# A helical minibinder against a lysozyme family protein from Agathobaculum

The target is a lysozyme family protein from Agathobaculum, with the sequence: KSGGVKVTYKNEISIAENGGWRYNYGNMFYVRLVKQYNGGLSSDIQQRIAAIAQDSQSYGIPAVGGQCERWAEEVYRAAGVQVNNWCCAGRNRVTNVVSTDSSNIPIGAMVYNDPAVYSSGTICGQCHINAGHVGIYIGNGMIISNIGGCATDTLESWTSYYGFGGWGWGGATVN

The starting minibinder has 75 residues: VINLTPDEAKALVDIYRRELRAPIPDPEEKRRSIDFVAEAMVERAGRDPDEIRNDDGKPDDEKFEAFLAELEAVQ

Here is the predicted structure of the unmutated complex.
């Protein structure tokens, strides 16, 4: 963990390097170095994401067609995970991918399409890339995603259709 | 300096390669898409996108190729 920044609250900001430890970013400070890409969501939170994804309607999260990205973000928020509003799955993928290795996808992770395999047919008006598709890995080789209703697929079936563009946590941070 | 693990750097290079292959028929839209991806990759690495921009504020291919080579070296 090189290049970390220590932010001490209230009266001062200090920068500490080396040592390999993380810094808390209390009130509204502003240091872009906090954009750590974390796979450090607790096992309990990862399981809660997967559980909510499988029952999202009961959490008041509608599966609106054309809003696969928003659906995934709302699942995370219902699980208590802070995540940004990304304009599309493509923006999420480019910004937040952690790994393109499919062999050990964590439960609760967002799983992205491969834009060379699948195009939604829509170029996002904000980021100008293919809007793409995103799902949530729920364990046991299964992914759930919003296709205008929630659909649960095997990892093999999902990635055969959408391609595998990697997995990530949507830019989520650990509390 | 690249603020990414080797696995993360590999993932970004993989994503960029896939975006290059993604079909966008309009060349101007394709160019804008690739420019956006390039700037996002620099930001993701913890760096300032200005370092790959030319005087008109758009990504410069030669500067980005140098940045991409840095990413590939992390892997």

The site comprises a helical stretch of the target (Arg91 to Asn96), the loop that follows it (Val97 to Thr100), and loop segments around Pro115 and His128. The binder's first helix lies against target Arg93, Val97, Thr100 and Pro115, while its second runs from target His128 past Arg91 to Asn96. Both helices touch target Val94.

All structures and effects on binding described here are computed from modelled interfaces, not measured. Each step alters the template, meaning the best design so far, and is judged against it.

## Both helices and their adjoining loops

The first step, S33Y, replaces a second-helix serine that hydrogen-bonds to the backbone of target His128 and rests against Ile129. The change is expected to hurt binding greatly. No reliable placement of the binder emerges, perhaps because a position so close to the target backbone has no room for an aromatic ring.

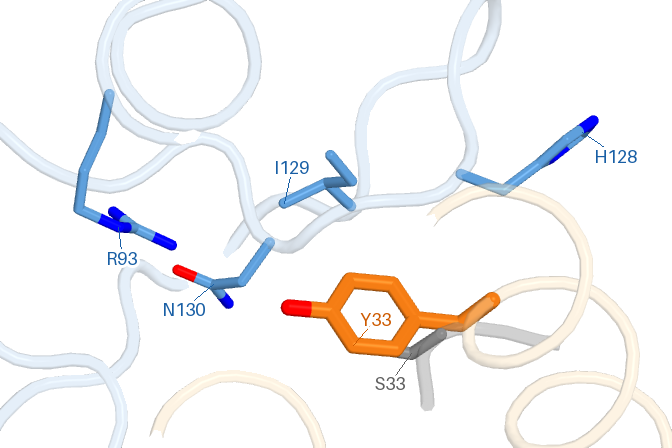
S33Y beside target His128, Ile129 and Asn130, with the old side chain in gray, the new one in orange and target residues in blue. The close-ups each come from a single predicted structure, whose polar contacts are dashed; only those that persist from model to model count as bonds in the text.

E8M/L12E alters the first helix, where Glu8 lies against target Tyr37 and Leu12 grazes Val94 and Val97. The pair is expected to hurt. Met8 only brushes target Val98, and Glu12 makes slight contact with Val94. A carboxylate beside the valines may be costly to desolvate, though either change could be responsible.

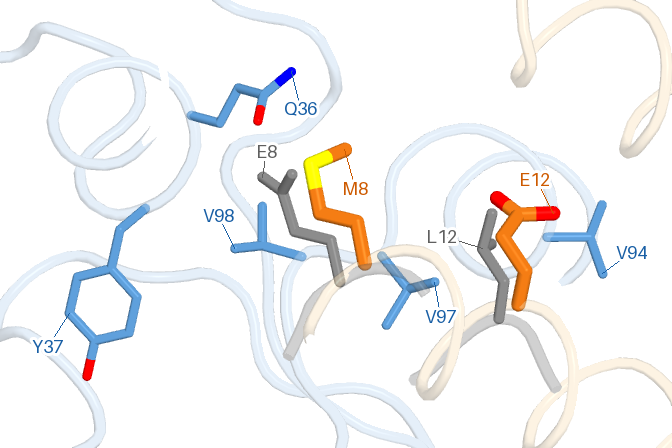
E8M/L12E with target Tyr37, Val94, Val97 and Val98.

V37A/R44K shortens two second-helix side chains: Val37, which touches target Val94, and Arg44, which meets target Tyr37 and Asn96 and hydrogen-bonds to the backbone of Thr95 and Val97. This is expected to hurt severely, and the binding mode becomes uncertain. Alanine offers less nonpolar surface, and lysine cannot reproduce arginine's spread of hydrogen bonds, so both may contribute.

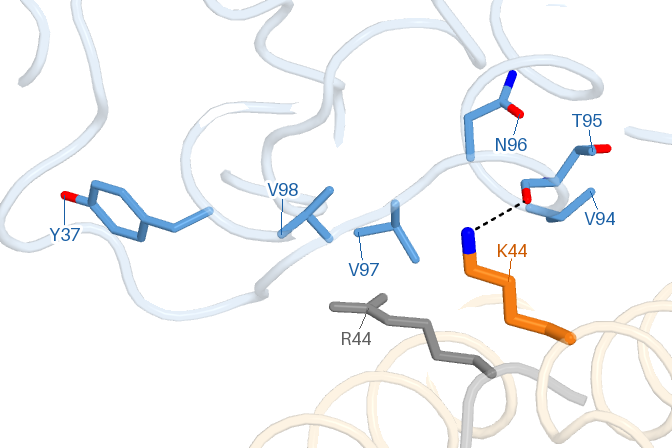
R44K with target Tyr37 and the stretch from Val94 to Val98.

In L12V/I24T, the residues replaced are Leu12, at the edge of target Val94 and Val97, and Ile24, which meets target Ile123 from the loop between the helices. The combination is expected to hurt badly. With no dependable complex to inspect, lost hydrophobic contact is only a tentative explanation.

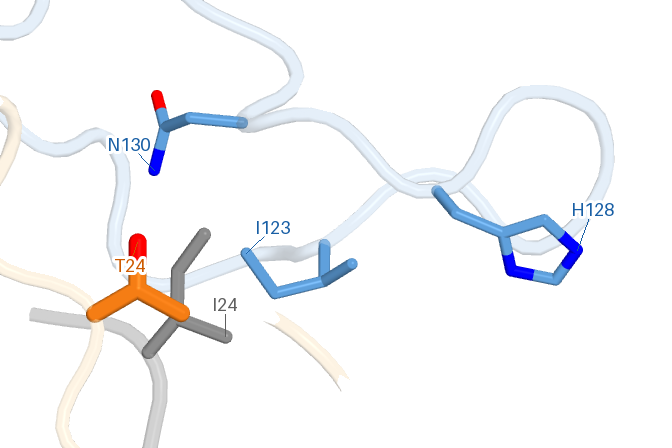
I24T near target Ile123, His128 and Asn130.

F36E/G46Y exchanges a phenylalanine lying on target Arg91 and Cys127, along with a loop glycine that has no lasting target contact. Together they are expected to hurt greatly, and the binder cannot be placed with confidence. Glycine permits backbone angles that tyrosine disfavors, so the loop may be strained, but this step alone cannot separate the two changes.

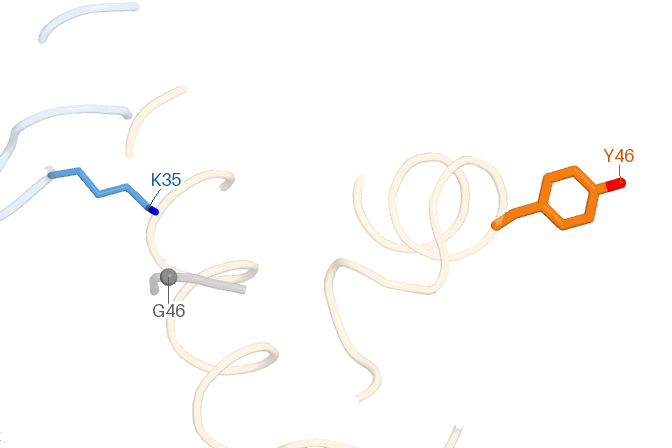
G46Y, overlaid on the template's pose, near target Lys35.

N3L/I15E involves Asn3, which makes no steady contact, and Ile15, which sits against target Arg93, Val94 and Val97. It is expected to hurt. The binder shifts, and Glu15 forms a salt bridge with Arg93 but loses Val97. The new ion pair probably fails to repay the cost of putting a charge on a partly nonpolar surface, although the effect of Leu3 is not isolated.

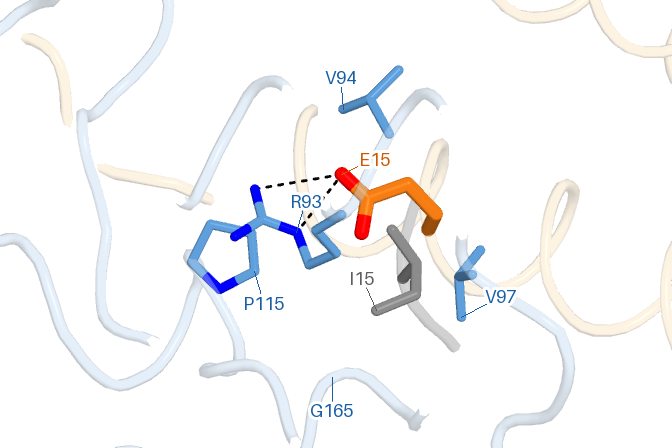
I15E among target Arg93, Val94 and Val97.

E29D/R44D puts aspartate in place of both Glu29, which skims target Ile123 and His128, and Arg44, the donor to the backbone of target Thr95 and Val97. The step is expected to hurt severely and yields no trustworthy arrangement. Aspartate cannot donate those hydrogen bonds. Both replacements of Arg44 thus suggest that it matters, though each comes with a second change.

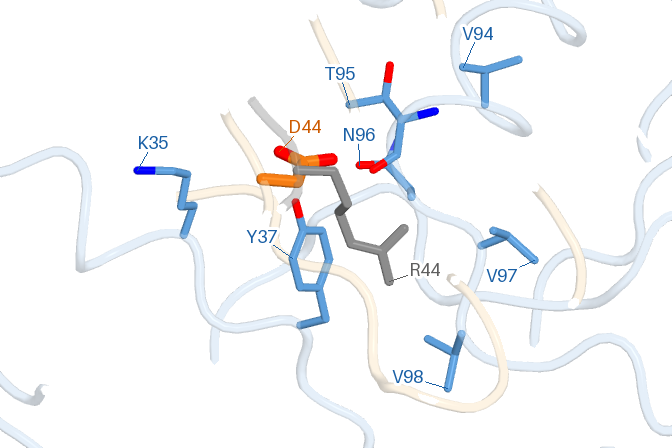
R44D, overlaid on the template's pose, with target Tyr37, Thr95, Asn96 and Val97.

## The first helix along the target's Val97 to Thr100 loop

E8K/A11S changes Glu8, the neighbour of target Tyr37, and Ala11, which nestles against target Val97 and Ser99. These changes are expected to hurt. In a shifted complex, Lys8 only grazes Val97 and Ser11 sits loosely by Val98, Ser99 and Thr100. A hydroxyl may suit this close approach less well than a plain methyl group.

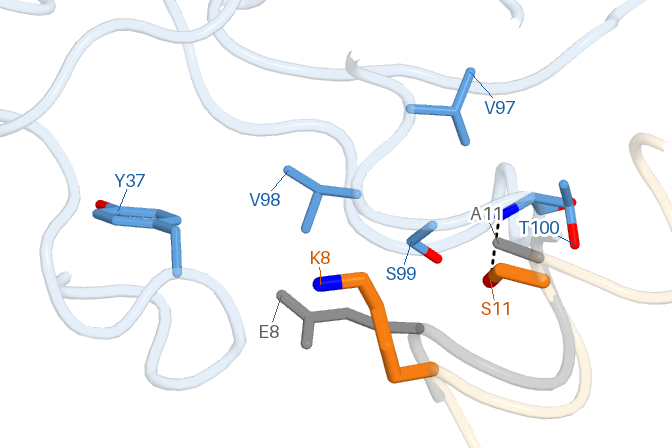
E8K/A11S with target Tyr37 and Val97 to Thr100.

D14L removes an aspartate that both touches and hydrogen-bonds to target Thr100. Leucine here is expected to hurt. It keeps the contact but loses the hydrogen bond, which suggests that a bulky nonpolar group is a poor partner for this polar edge.

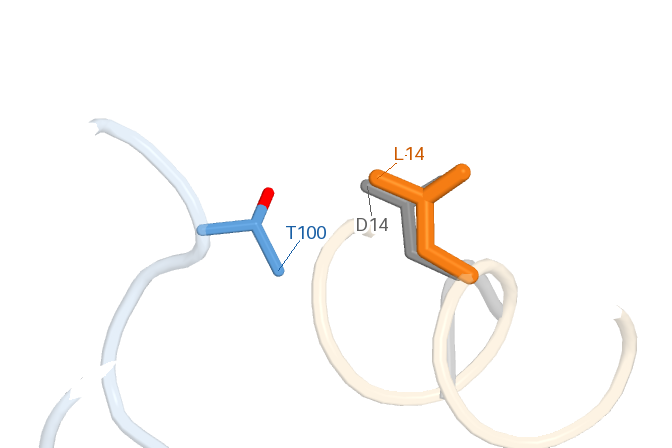
D14L beside target Thr100.

E8R reverses the charge of the binder residue next to target Tyr37, this time as a single change. Binding is expected to stay about the same, so the template is retained. Arg8 lies against target Val98 and hydrogen-bonds to its backbone, but the binder moves, parting Ala11 from target Val97 and Ile15 from Arg93. The gains and losses plausibly cancel.

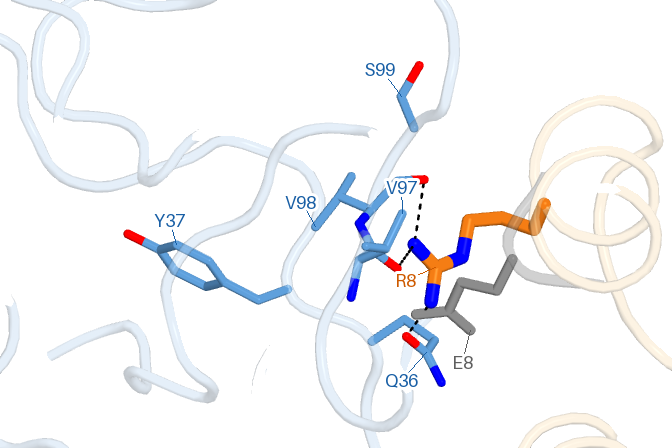
E8R with target Tyr37, Val97, Val98 and Ser99.

## The target's Arg91 helix and Pro115 loop

F36E, now on its own, replaces the ring that rests on target Arg91 and Cys127. It is expected to help, and the variant becomes the template. Glu36 forms a salt bridge with Arg91 and touches Ile129, while a shift lets binder Arg32 hydrogen-bond to target His128 and binder Val37 reach Ile129. Charge complementarity is a likely reason, and the earlier result for F36E/G46Y now points to Tyr46.

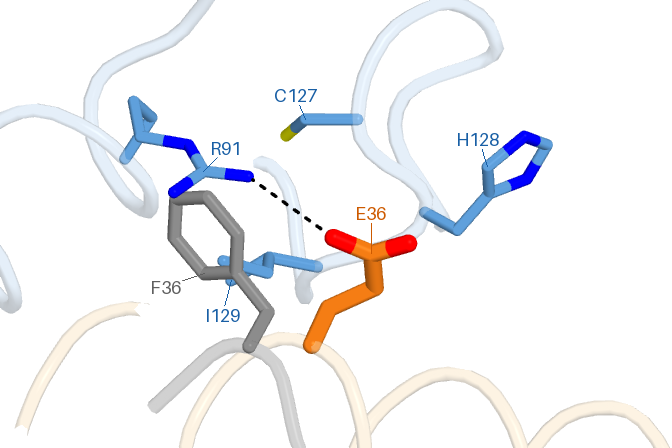
F36E with target Arg91, Cys127, His128 and Ile129.

R18K/P23R concerns Pro23, which touches target Ala116, and Arg18, which pairs with target Asp114, contacts Thr100 and Pro115, and hydrogen-bonds to the backbone of Phe164. The step is expected to hurt greatly, leaving no well-defined complex. Lysine may be unable to sustain arginine's network, or losing proline may loosen the binder's loop.

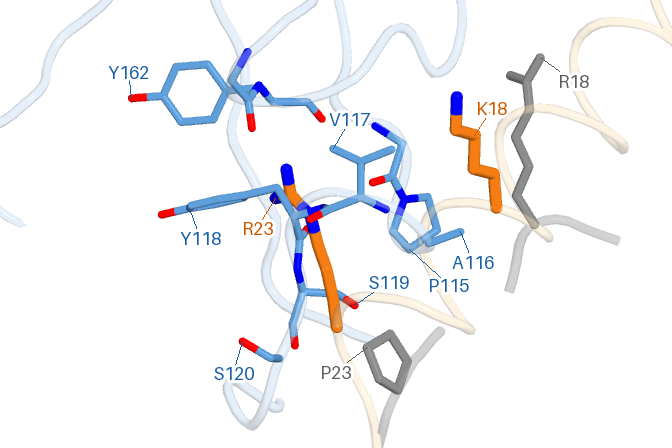
R18K/P23R, overlaid on the template's pose, near target Asp114, Pro115 and Ala116.

E19L takes away a glutamate that forms a salt bridge with target Arg93, hydrogen-bonds to Asn130 and touches Pro115. On this template it is expected to hurt severely. The binder finds no convincing position, so in this setting it may depend on those polar links.

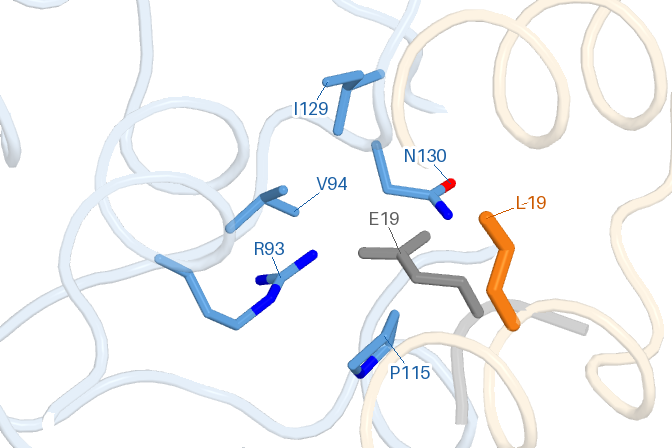
E19L, overlaid on the template's pose, with target Arg93, Pro115 and Asn130.

E36M/A40D moves an acidic group one turn along the second helix, from Glu36, which meets target Arg91 and Ile129, to the site of Ala40, which scarcely reaches Arg91 and Val94. The exchange is expected to hurt badly. Met36 touches target Cys127, and Asp40 pairs with Arg91, contacts Val94 and hydrogen-bonds to Thr95. However, the binder shifts, pulling Ala11 off target Val97 and Ser99 and Ile15 off Arg93. The local gains seem to come at the first helix's expense.

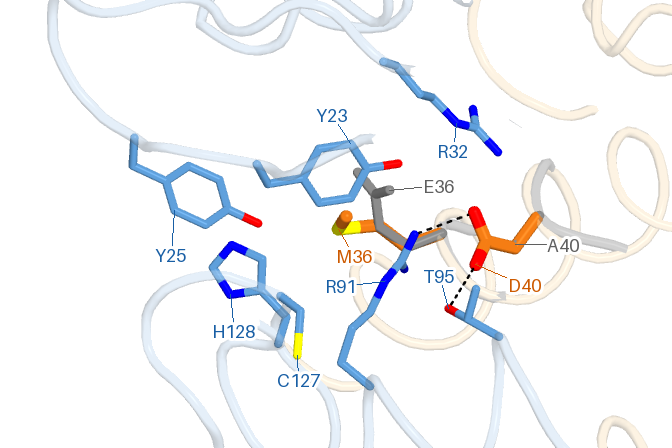
E36M/A40D with target Arg91, Thr95 and Cys127, the template overlaid on the new pose.

R21K/A22G alters the end of the first helix, where Arg21 lightly touches target Asp114 and Ala116, and the adjoining Ala22, which rests on Pro115. It is expected to hurt greatly, and the binder's placement is unresolved. Glycine removes a methyl contact and adds flexibility, which could unsettle the turn.

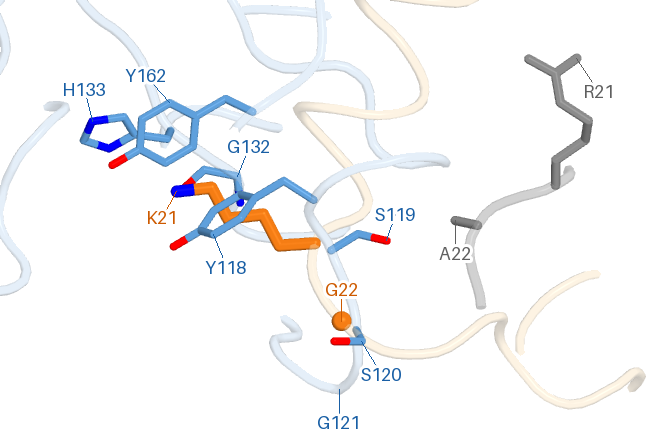
R21K/A22G, overlaid on the template's pose, near target Tyr118, Ser119 and Ser120.

D14S/A40I replaces Asp14, hydrogen-bonded to target Thr100, and Ala40, in marginal contact with Arg91 and Val94. The pair is expected to help, and both changes enter the template. Ser14 only brushes Thr100, whereas Ile40 fits against target Arg91, Val94 and Thr95, and binder Arg44 gains a hydrogen bond to the backbone of Val94. Better filling of the space over the target helix is a plausible cause, although neither change is tested alone.

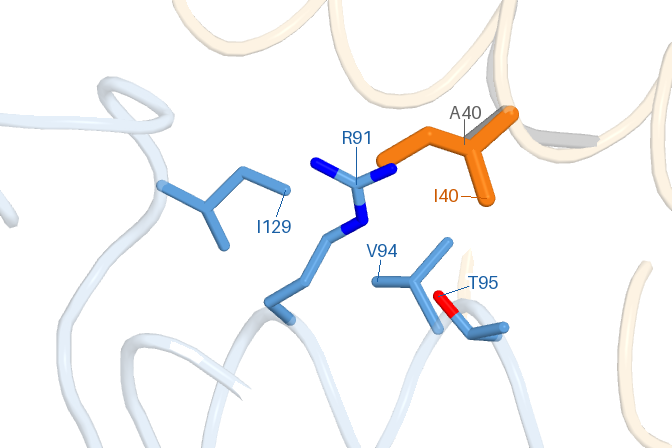
A40I with target Arg91, Val94 and Thr95, the previous template overlaid on the new pose.

## The ends of the first helix

E19L/R21K combines two changes seen before. In the current template, Glu19 pairs with target Arg93 and touches Pro115, while Arg21 grazes Ala116. Here the pair is expected to help, and it is carried forward. Leu19 keeps Pro115 without the salt bridge, and Lys21 still grazes Ala116. As the binder resettles, Leu12 closes on target Val94 and Val97, and the backbone of Glu8 hydrogen-bonds to that of Val98. This seating may outweigh the lost ion pair. The contrast with E19L alone could reflect Lys21, the newly acquired Ser14 and Ile40, or their combination.

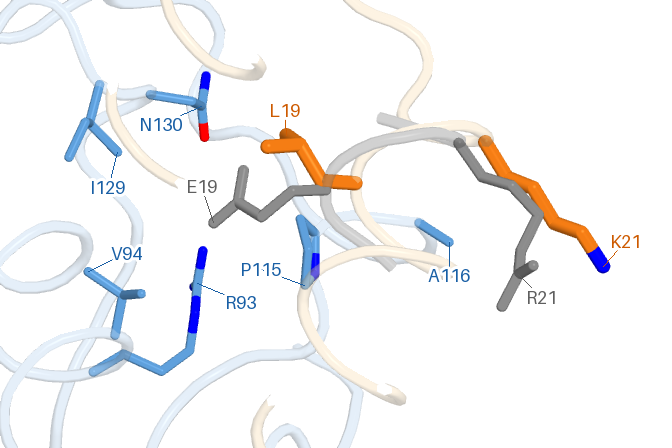
E19L/R21K with target Arg93, Pro115 and Ala116.

N3E places a charge near the binder's amino terminus, where Asn3 has no persistent contact with the target. It is expected neither to help nor to hurt, and the template stands. Glu3 forms no steady contact either, which probably explains the indifference.

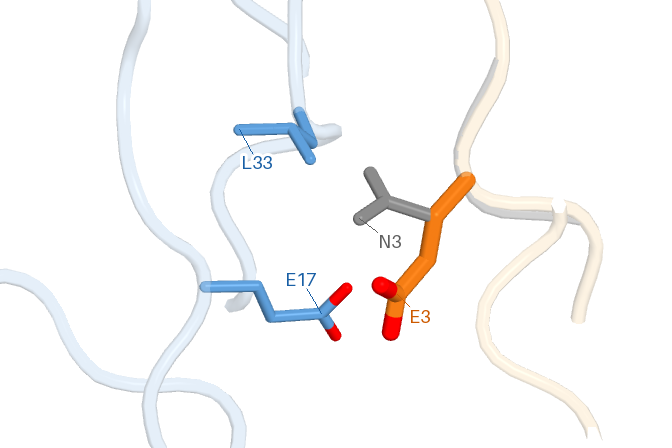
N3E with target Glu17 and Leu33, the template overlaid on the new pose.

## The interface as a whole

The best design carries D14S/E19L/R21K/F36E/A40I, has a confidently modelled interface, and is predicted to bind far better than the start: VINLTPDEAKALVSIYRRLLKAPIPDPEEKRRSIDEVAEIMVERAGRDPDEIRNDDGKPDDEKFEAFLAELEAVQ

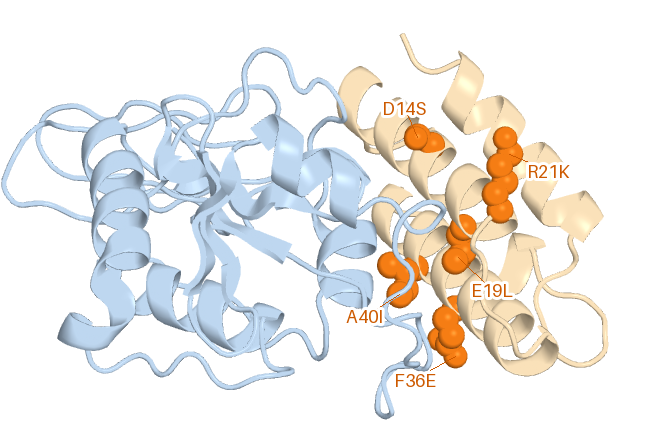
The final complex, with the target in pale blue, the binder in pale orange and side chains that differ from the start as orange spheres.

The predictions favor a binder that covers target Val94 and Val97 with nonpolar side chains: a small Ala11, larger Leu12 and Ile15, and Ile40, which arrives together with a small polar Ser14. Arginines flank this patch, with binder Arg18 pairing with target Asp114 and Arg44 bonding to the backbone of Val94, Thr95 and Val97. Against the target's His128 to Asn130 loop, the favored binder residues are Arg32, a compact Ser33, Val37 and Glu36. Glutamate is preferred to phenylalanine there, although in the final complex it rests on Ile129 without its earlier salt bridge to Arg91. Binder Leu19 and Ala22 cover target Pro115, but that leucine is favored only in the company of Ser14, Lys21 and Ile40.

The predictions disfavor tyrosine at binder position 33 and leucine at 14. Less directly, paired changes argue against acids at 12, 15 and 40, against replacing Arg18 or Arg44, and against disturbing loop residues 22 to 24 or Gly46. A new salt bridge is not enough in itself, especially when it comes with the loss of the first helix's nonpolar contacts.